# Shaping a nanobody against an ankyrin repeat protein

The target is an ankyrin repeat protein from Actinomycetes, or possibly one domain of it.

Target sequence: MESPLSPDDLAQLIEQAAETGDLALLRRLADAGSTDALDQLVESATEQENYDELRRLAAAGNQDAADILAELDADT

Starting nanobody: QVQLQESGGGLVQAGGSLRLSCAASGSNLRNIIMGWYRQAPGKQREFVAISLFGKPLLAGSVKGRFTISRDNAKNTVYLQMNSLEPEDTAVYYCNVEFEKLDYWGQGTQVTVSA

The predicted pose of the binder on its target:
């Protein structure tokens, strides 16, 4: 019987991914259902200026990503 | 660069089992994260399972029926699929993260007949 990831384990993984800029790990955790990882993915993608990630998230319905992209368009 | 070799798909009757394999190869592969996604016709690709630092994380829809395991010496991940249902019919994709980049297999068809 394997142990699933605990909420504490998940939080540590999200924090580590944020510190290292690991968007791929954040994406996997968000795909697995973590709303905390999804929020962090948007934040980290913004920090990295990874507009492809933000566009993917907005197309999938993430309002924060859509709002960020709209602000970037207004600033240009 | 990472190359992925998937195998193990096919046709099976409901209630049956299949085991998928995905071997990763490339120079200096370390700390790779391996898992599985699937995509049924007309649907978005969905998460199935990932092996994270020796701990599995599985989608709720397959929990209790699927098991993910890994042979670190071979950089190979396995997906054991038991109690298969027609709703599991999809192309299954191996996913590997190495050095913050995603790599994807070509996909292997799994078809579960009623």
């Amino acid at each position: 019987m394997e142990s699933p990831l605990s909420p504490d384990d998940l939080a540590q993984l999200i924090e580590q991914a944020a510190e290292t800029g690991d968007l791929a790990l954040l994406r996997r955790l968000a795909d697995a259902g973590s709303t905390d990882a999804l929020d962090q993915l948007v934040e980290s993608a913004t920090e990295q200026e990874n507009y492809d990630e933000l566009r993917r998230l907005a197309a999938a319905g993430n309002q924060d990503a859509a709002d960020i992209l709209a602000e970037l368009d207004a600033d240009t | 660069q990472v190359q992925l070799q998937e195998s193990g798909g096919g046709l099976v009757q409901a209630g049956g089992s299949l085991r998928l394999s995905c071997a990763a190869s490339g120079s200096n592969l370390r700390n790779i994260i391996m898992g599985w996604y699937r995509q049924a016709p007309g649907k978005q690709r969905e998460f199935v399972a990932i092996s994270l630092f020796g701990k599995p994380l599985l989608a709720g829809s397959v929990k209790g029926r699927f098991t993910i395991s890994r042979d670190n010496a071979k950089n190979t991940v396995y997906l054991q699929m038991n109690s298969l249902e027609p709703e599991d019919t999809a192309v299954y994709y191996c996913n590997v993260e190495f050095e913050k980049l995603d790599y994807w297999g070509q996909g292997t068809q799994v078809t579960v007949s009623a």

The site spans the target's N-terminal loop (Glu2 to Leu5), a helix bearing Asp9, Leu13 and Thr20, a turn at Asp22, and a second helix that includes Ala24 to Ala32. Numbering runs sequentially along each chain, without an antibody scheme. Every structure and outcome here is computed, not measured. Each trial mutates the baseline, the best design so far.

## CDR3, CDR2 and the target's helices

Trial 1. In CDR3, Val96 hydrogen-bonds through its backbone to target Arg28, and Asp102 forms salt bridges with target Arg27 and Arg28. What does V96D+D102S do?

Prediction: Predicted affinity is much lower, and no reliable binding arrangement emerges. Losing the salt bridges or putting charge at position 96 could each be responsible.

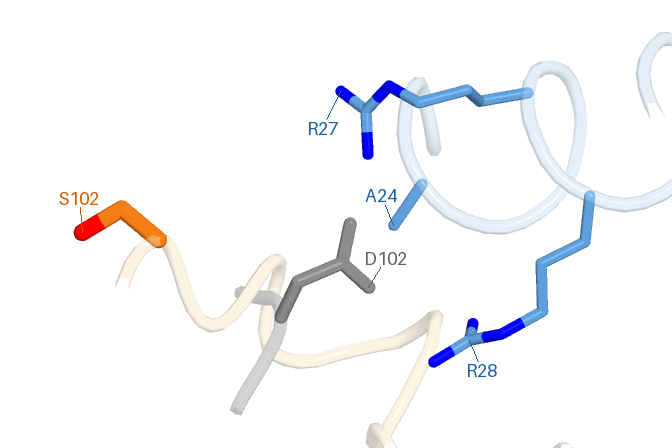
D102S overlaid on the baseline pose, with the old side chain gray, the new one orange, and target Ala24, Arg27 and Arg28 blue. Throughout, dashed lines are the polar contacts of just the one model drawn; the description keeps to bonds found in a majority of the models.

Trial 2. Phe53 in CDR2 rests against target Leu13. What follows when F53Y adds a hydroxyl?

Prediction: Predicted affinity is essentially unchanged, so the baseline stays. Tyr53 still meets target Leu13, now joined by binder Leu52, but the hydroxyl apparently adds little.

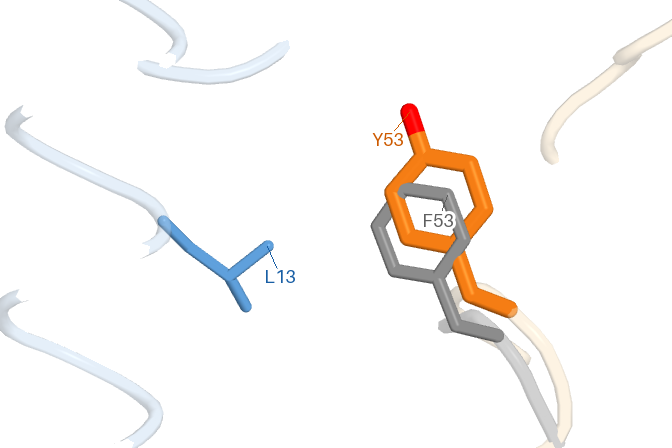
F53Y beside target Leu13.

Trial 3. Next to Phe53 and its contact with target Leu13, binder Leu52 only grazes target Leu5, Leu13, Leu25 and Leu29. How does L52I+F53I fare?

Prediction: The pair is expected to help and enters the baseline. Ile52 settles against target Leu5, Leu13 and Leu25, and Ile53 against Leu5, Asp9 and Leu13. Isoleucine's shape may suit this leucine-rich patch, though neither mutation is tested alone.

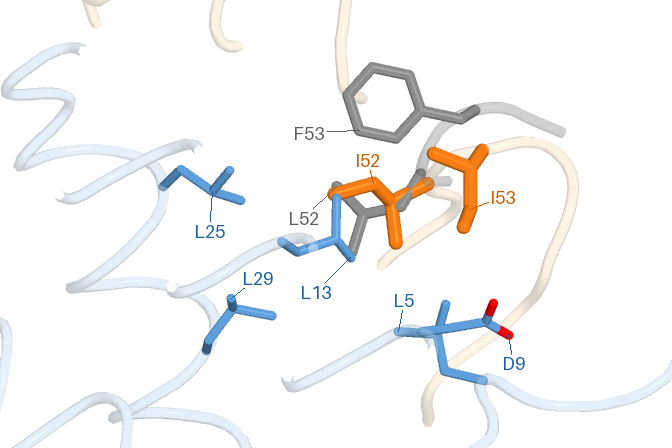
L52I+F53I with target Leu5, Asp9, Leu13, Leu25 and Leu29.

Trial 4. Leu57 in CDR2 touches target Leu5 and Ala32, while binder Val96 has its backbone bond to target Arg28. What comes of L57V+V96D?

Prediction: It is expected to hurt badly, leaving the nanobody's placement uncertain. V96D, shared with trial 1, is the likelier culprit, but it is never isolated.

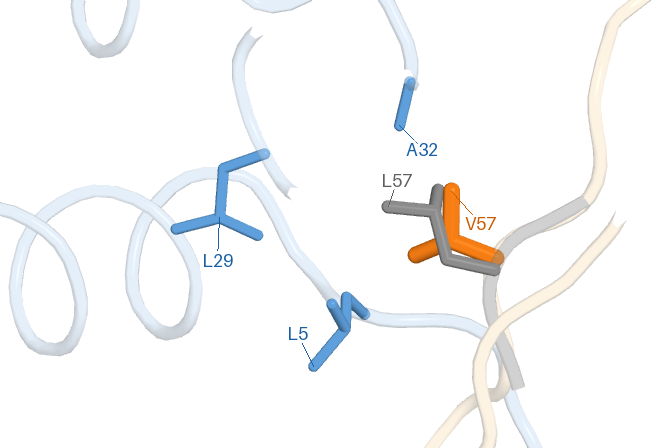
L57V overlaid on the baseline pose, near target Leu5, Leu29 and Ala32.

## Around the target's Arg28

Trial 5. Ile50 in CDR2 lies against target Arg28. What is the effect of I50F?

Prediction: Predicted affinity is lower. Phe50 keeps that contact, but binder Ile52, Ile53 and Lys55 lose packing with target Leu25, Leu13 and Asp9, respectively. The bulkier ring probably displaces the loop.

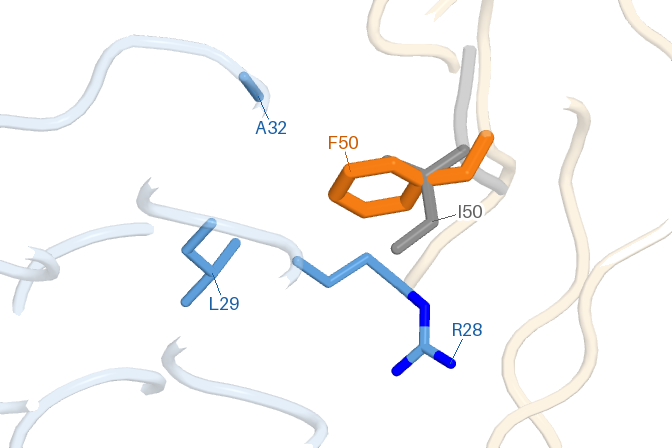
I50F with target Arg28, Leu29 and Ala32.

Trial 6. Binder Asp102 pairs with target Arg27 and Arg28. How does D102Y compare?

Prediction: This mutation is expected to hurt. Tyr102 touches target Ala24, Arg27 and Arg28 and hydrogen-bonds to the backbones of Ala24 and Arg28. These contacts seem not to replace a negative charge beside two arginines.

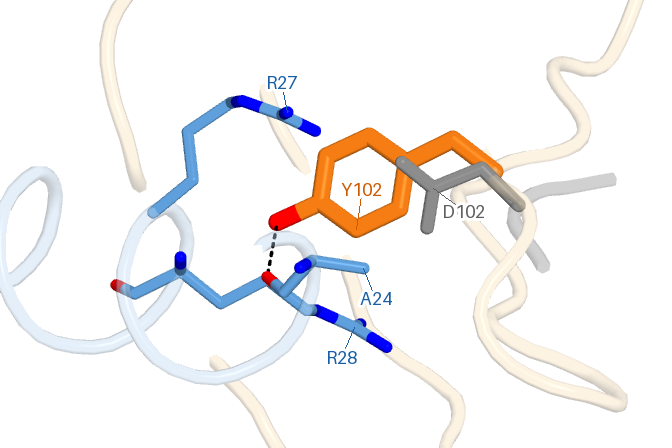
D102Y with target Ala24, Arg27 and Arg28.

Trial 7. In CDR3, Asn95 hydrogen-bonds to target Arg28. Binder Glu97 forms a salt bridge with that arginine, touches target Ala24 and Leu25, and sits near the like-charged Asp22. What happens with N95R+E97K?

Prediction: Predicted affinity is far lower, with no dependable model of the complex. Two new positive charges plausibly repel target Arg28, although their effects cannot be separated.

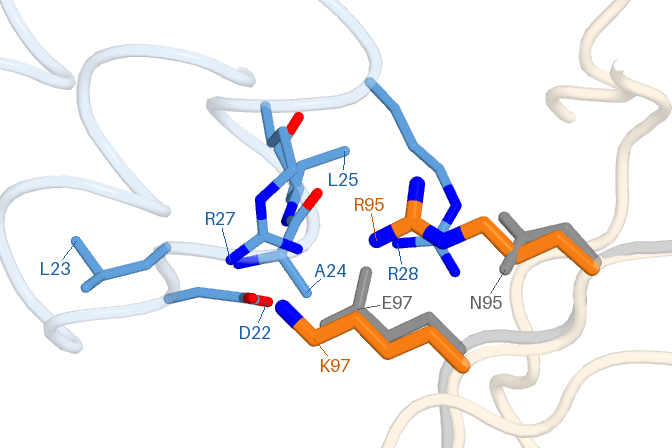
N95R+E97K overlaid on the baseline pose, near target Asp22, Ala24, Leu25, Arg27 and Arg28.

## The N-terminal loop and the Asp22 turn

Trial 8. Pro56 in CDR2 touches target Pro4 and shares a backbone hydrogen bond with Leu5. Lys100 in CDR3 contacts target Thr20 and Asp22, bonding to the former's backbone. What does P56T+K100R bring?

Prediction: Predicted affinity is higher, and both mutations are kept. Thr56 touches target Glu2 and pairs backbones with Ser3 and Leu5, while binder Ser51 and Arg70 also reach Glu2. Arg100 repeats lysine's contacts. The gain may arise because threonine, unlike proline, has a backbone NH to donate.

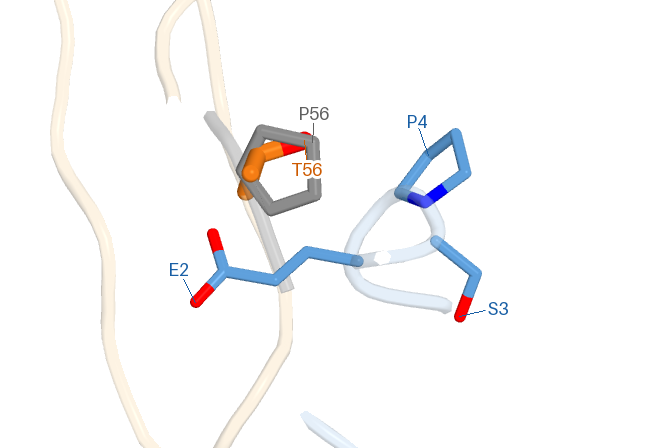
P56T with target Glu2, Ser3 and Pro4.

Trial 9. Lys55 in CDR2 runs along target Ser3 and Leu5 to a salt bridge with Asp9. How does K55S fare?

Prediction: It is expected to hurt greatly. Ser55 reaches only target Leu5, and binder Ile52 and Ile53 each lose some packing. Lysine's length and charge probably anchor the surrounding loop.

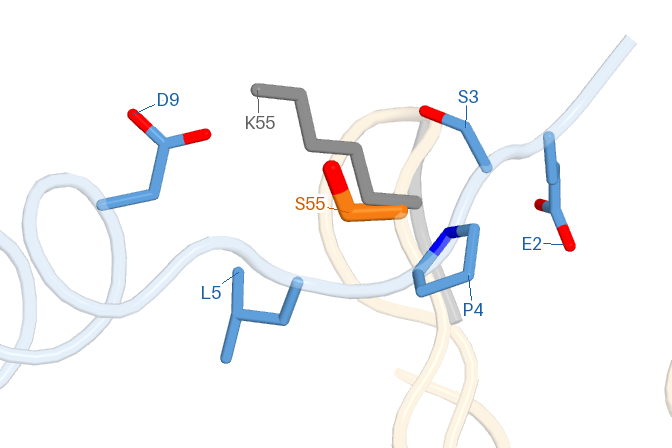
K55S with target Glu2 to Leu5 and Asp9.

Trial 10. Binder Glu97 contacts target Ala24 and Leu25 and bridges to Arg28, close to Asp22. What does E97T do?

Prediction: E97T is expected to help and joins the baseline. Thr97 only brushes target Ala24 and Arg28, while framework Tyr37 gains a hydrogen bond to that arginine. Relief of repulsion from target Asp22 may outweigh the lost salt bridge, without adding positive charge as in trial 7.

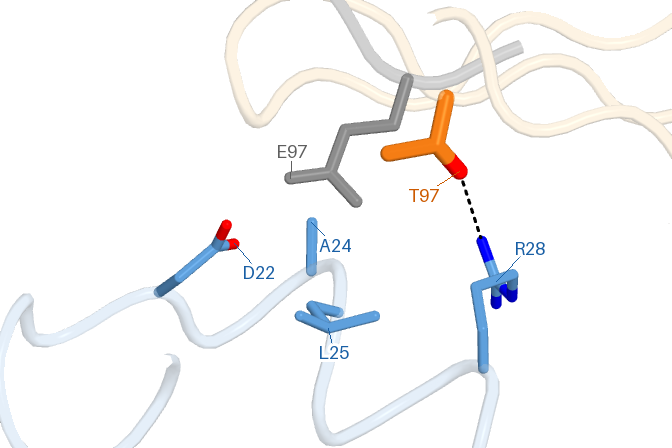
E97T with target Asp22, Ala24, Leu25 and Arg28.

Trial 11. Binder Ile50 leans on target Arg28, and binder Arg100 contacts target Thr20 and Asp22. What results from I50V+R100Y?

Prediction: Predicted affinity is lower. Val50 makes no consistent contact, and Tyr100 touches target Asp22 but lacks the hydrogen bond to Thr20. Either loss could explain the decline.

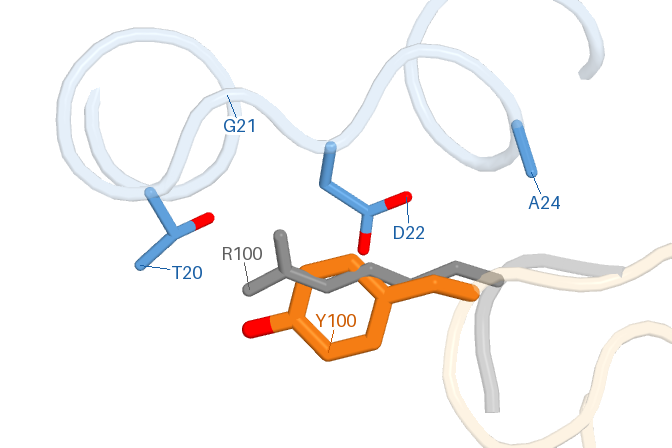
R100Y with target Thr20, Gly21, Asp22 and Ala24.

Trial 12. Binder Lys55 now lies along target Ser3, Pro4 and Leu5, still bridging to Asp9. What does K55S do with binder Thr97 present?

Prediction: Again it is expected to hurt, though less sharply. Ser55 retains only target Leu5, and binder Ile53 slips from target Leu5 and Asp9, supporting an anchoring role for lysine.

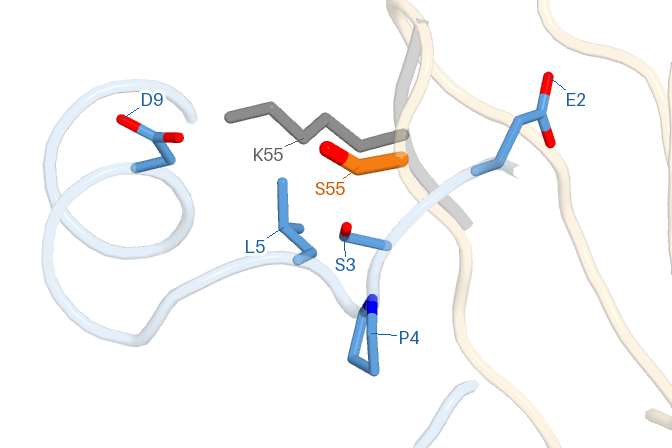
K55S beside target Glu2 to Leu5 and Asp9.

## CDR2 and the edges of the site

Trial 13. Binder Ile50 touches target Arg28, and its neighbour Ser51 hydrogen-bonds to target Glu2. How does I50F+S51K compare?

Prediction: Predicted affinity is much lower. Phe50 still meets target Arg28 and Lys51 forms a salt bridge with target Glu2, but binder Ile53 and Thr56 lose packing. Given trial 5, Phe50 probably contributes; the role of Lys51 is unresolved.

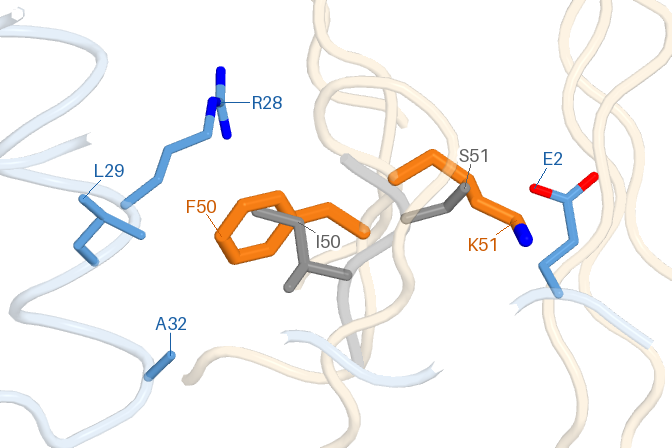
I50F+S51K with target Glu2, Arg28, Leu29 and Ala32.

Trial 14. Binder Arg100 touches target Thr20 and Asp22 and bonds to the Thr20 backbone. What follows from the reversal R100K?

Prediction: Predicted affinity holds about level, so the baseline keeps arginine. Lysine makes the same contacts, suggesting that P56T supplies most of the gain in trial 8.

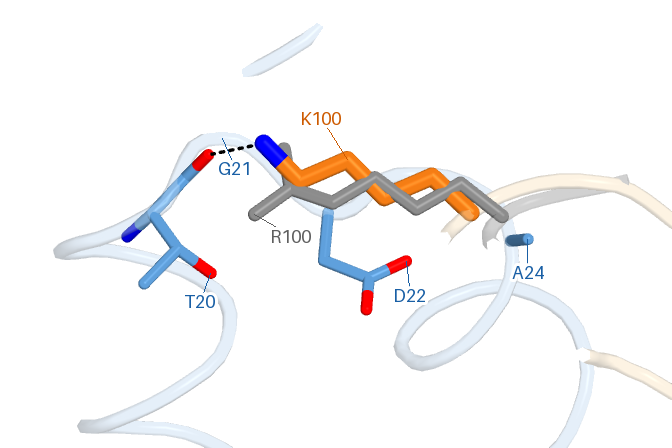
R100K with target Thr20, Gly21, Asp22 and Ala24.

Trial 15. Binder Lys55 pairs with target Asp9, and binder Arg100 engages target Thr20 and Asp22. What about K55Q+R100G?

Prediction: Together they are expected to hurt severely. Gln55 touches target Leu5 and hydrogen-bonds to Asp9, Gly100 scarcely reaches target Ala24, and binder Ile53 loses its packing. Removing positive charge beside either aspartate could contribute.

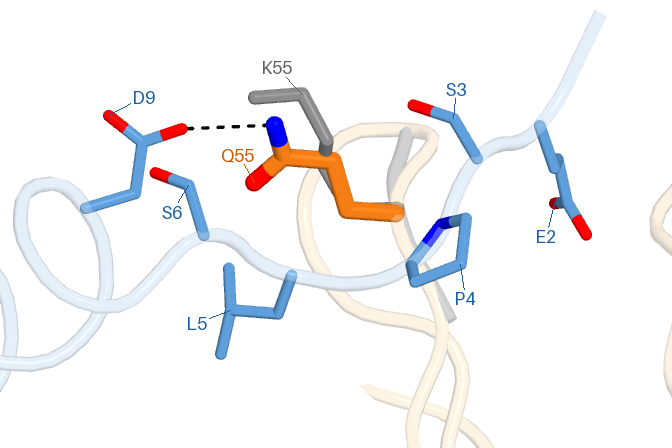
K55Q with target Glu2 to Ser6 and Asp9.

Trial 16. Binder Leu57 now rests only against target Ala32. What does L57I change?

Prediction: Predicted affinity is higher, and the mutation is kept. Ile57 touches both target Leu5 and Ala32, perhaps because branching nearer the backbone fits the space between them.

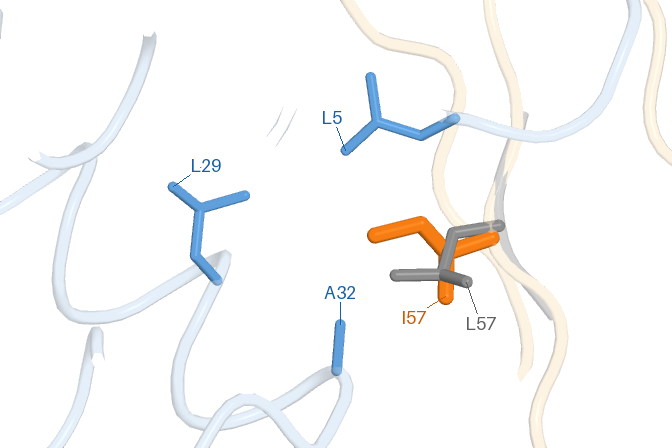
L57I with target Leu5, Leu29 and Ala32.

## The whole interface

The best design carries L52I+F53I+P56T+L57I+E97T+K100R. Its interface is confidently modelled, and its predicted affinity is far higher than the starting nanobody's.

Final sequence: QVQLQESGGGLVQAGGSLRLSCAASGSNLRNIIMGWYRQAPGKQREFVAISIIGKTILAGSVKGRFTISRDNAKNTVYLQMNSLEPEDTAVYYCNVTFERLDYWGQGTQVTVSA

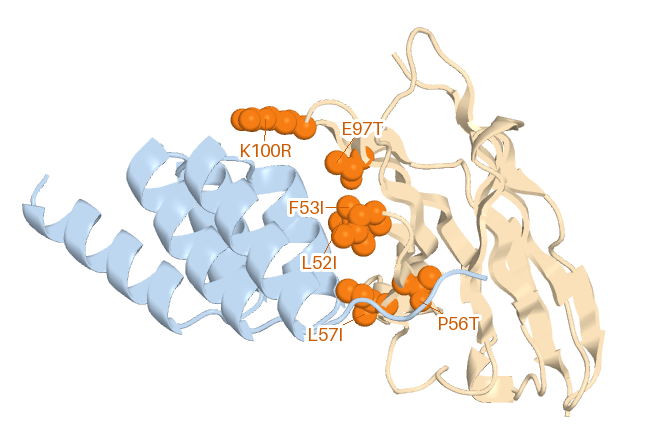
The final complex, with the target pale blue, the binder pale orange, and side chains that differ from the start as orange spheres.

In CDR2, the predictions favor isoleucines at 52, 53 and 57 against the target's hydrophobic surface of Leu5, Leu13 and Ala32, and another at 50 against Arg28. They also favor binder Lys55 opposite target Asp9, and binder Thr56 pairing backbones with the N-terminal loop.

In CDR3, they favor arginine or lysine at 100 near target Thr20 and Asp22, and aspartate at 102 for target Arg27. Neutral, polar Asn95 and Thr97 both hydrogen-bond to target Arg28 in the final model. Framework Tyr37 and Phe47 cover target Asp31 and Ala32, though neither is varied.

The predictions argue against phenylalanine at binder position 50, tyrosine at 102 and serine at 55. Aspartate at 96 and positive charges at 95 and 97 also look best avoided, although that evidence comes only from paired mutations.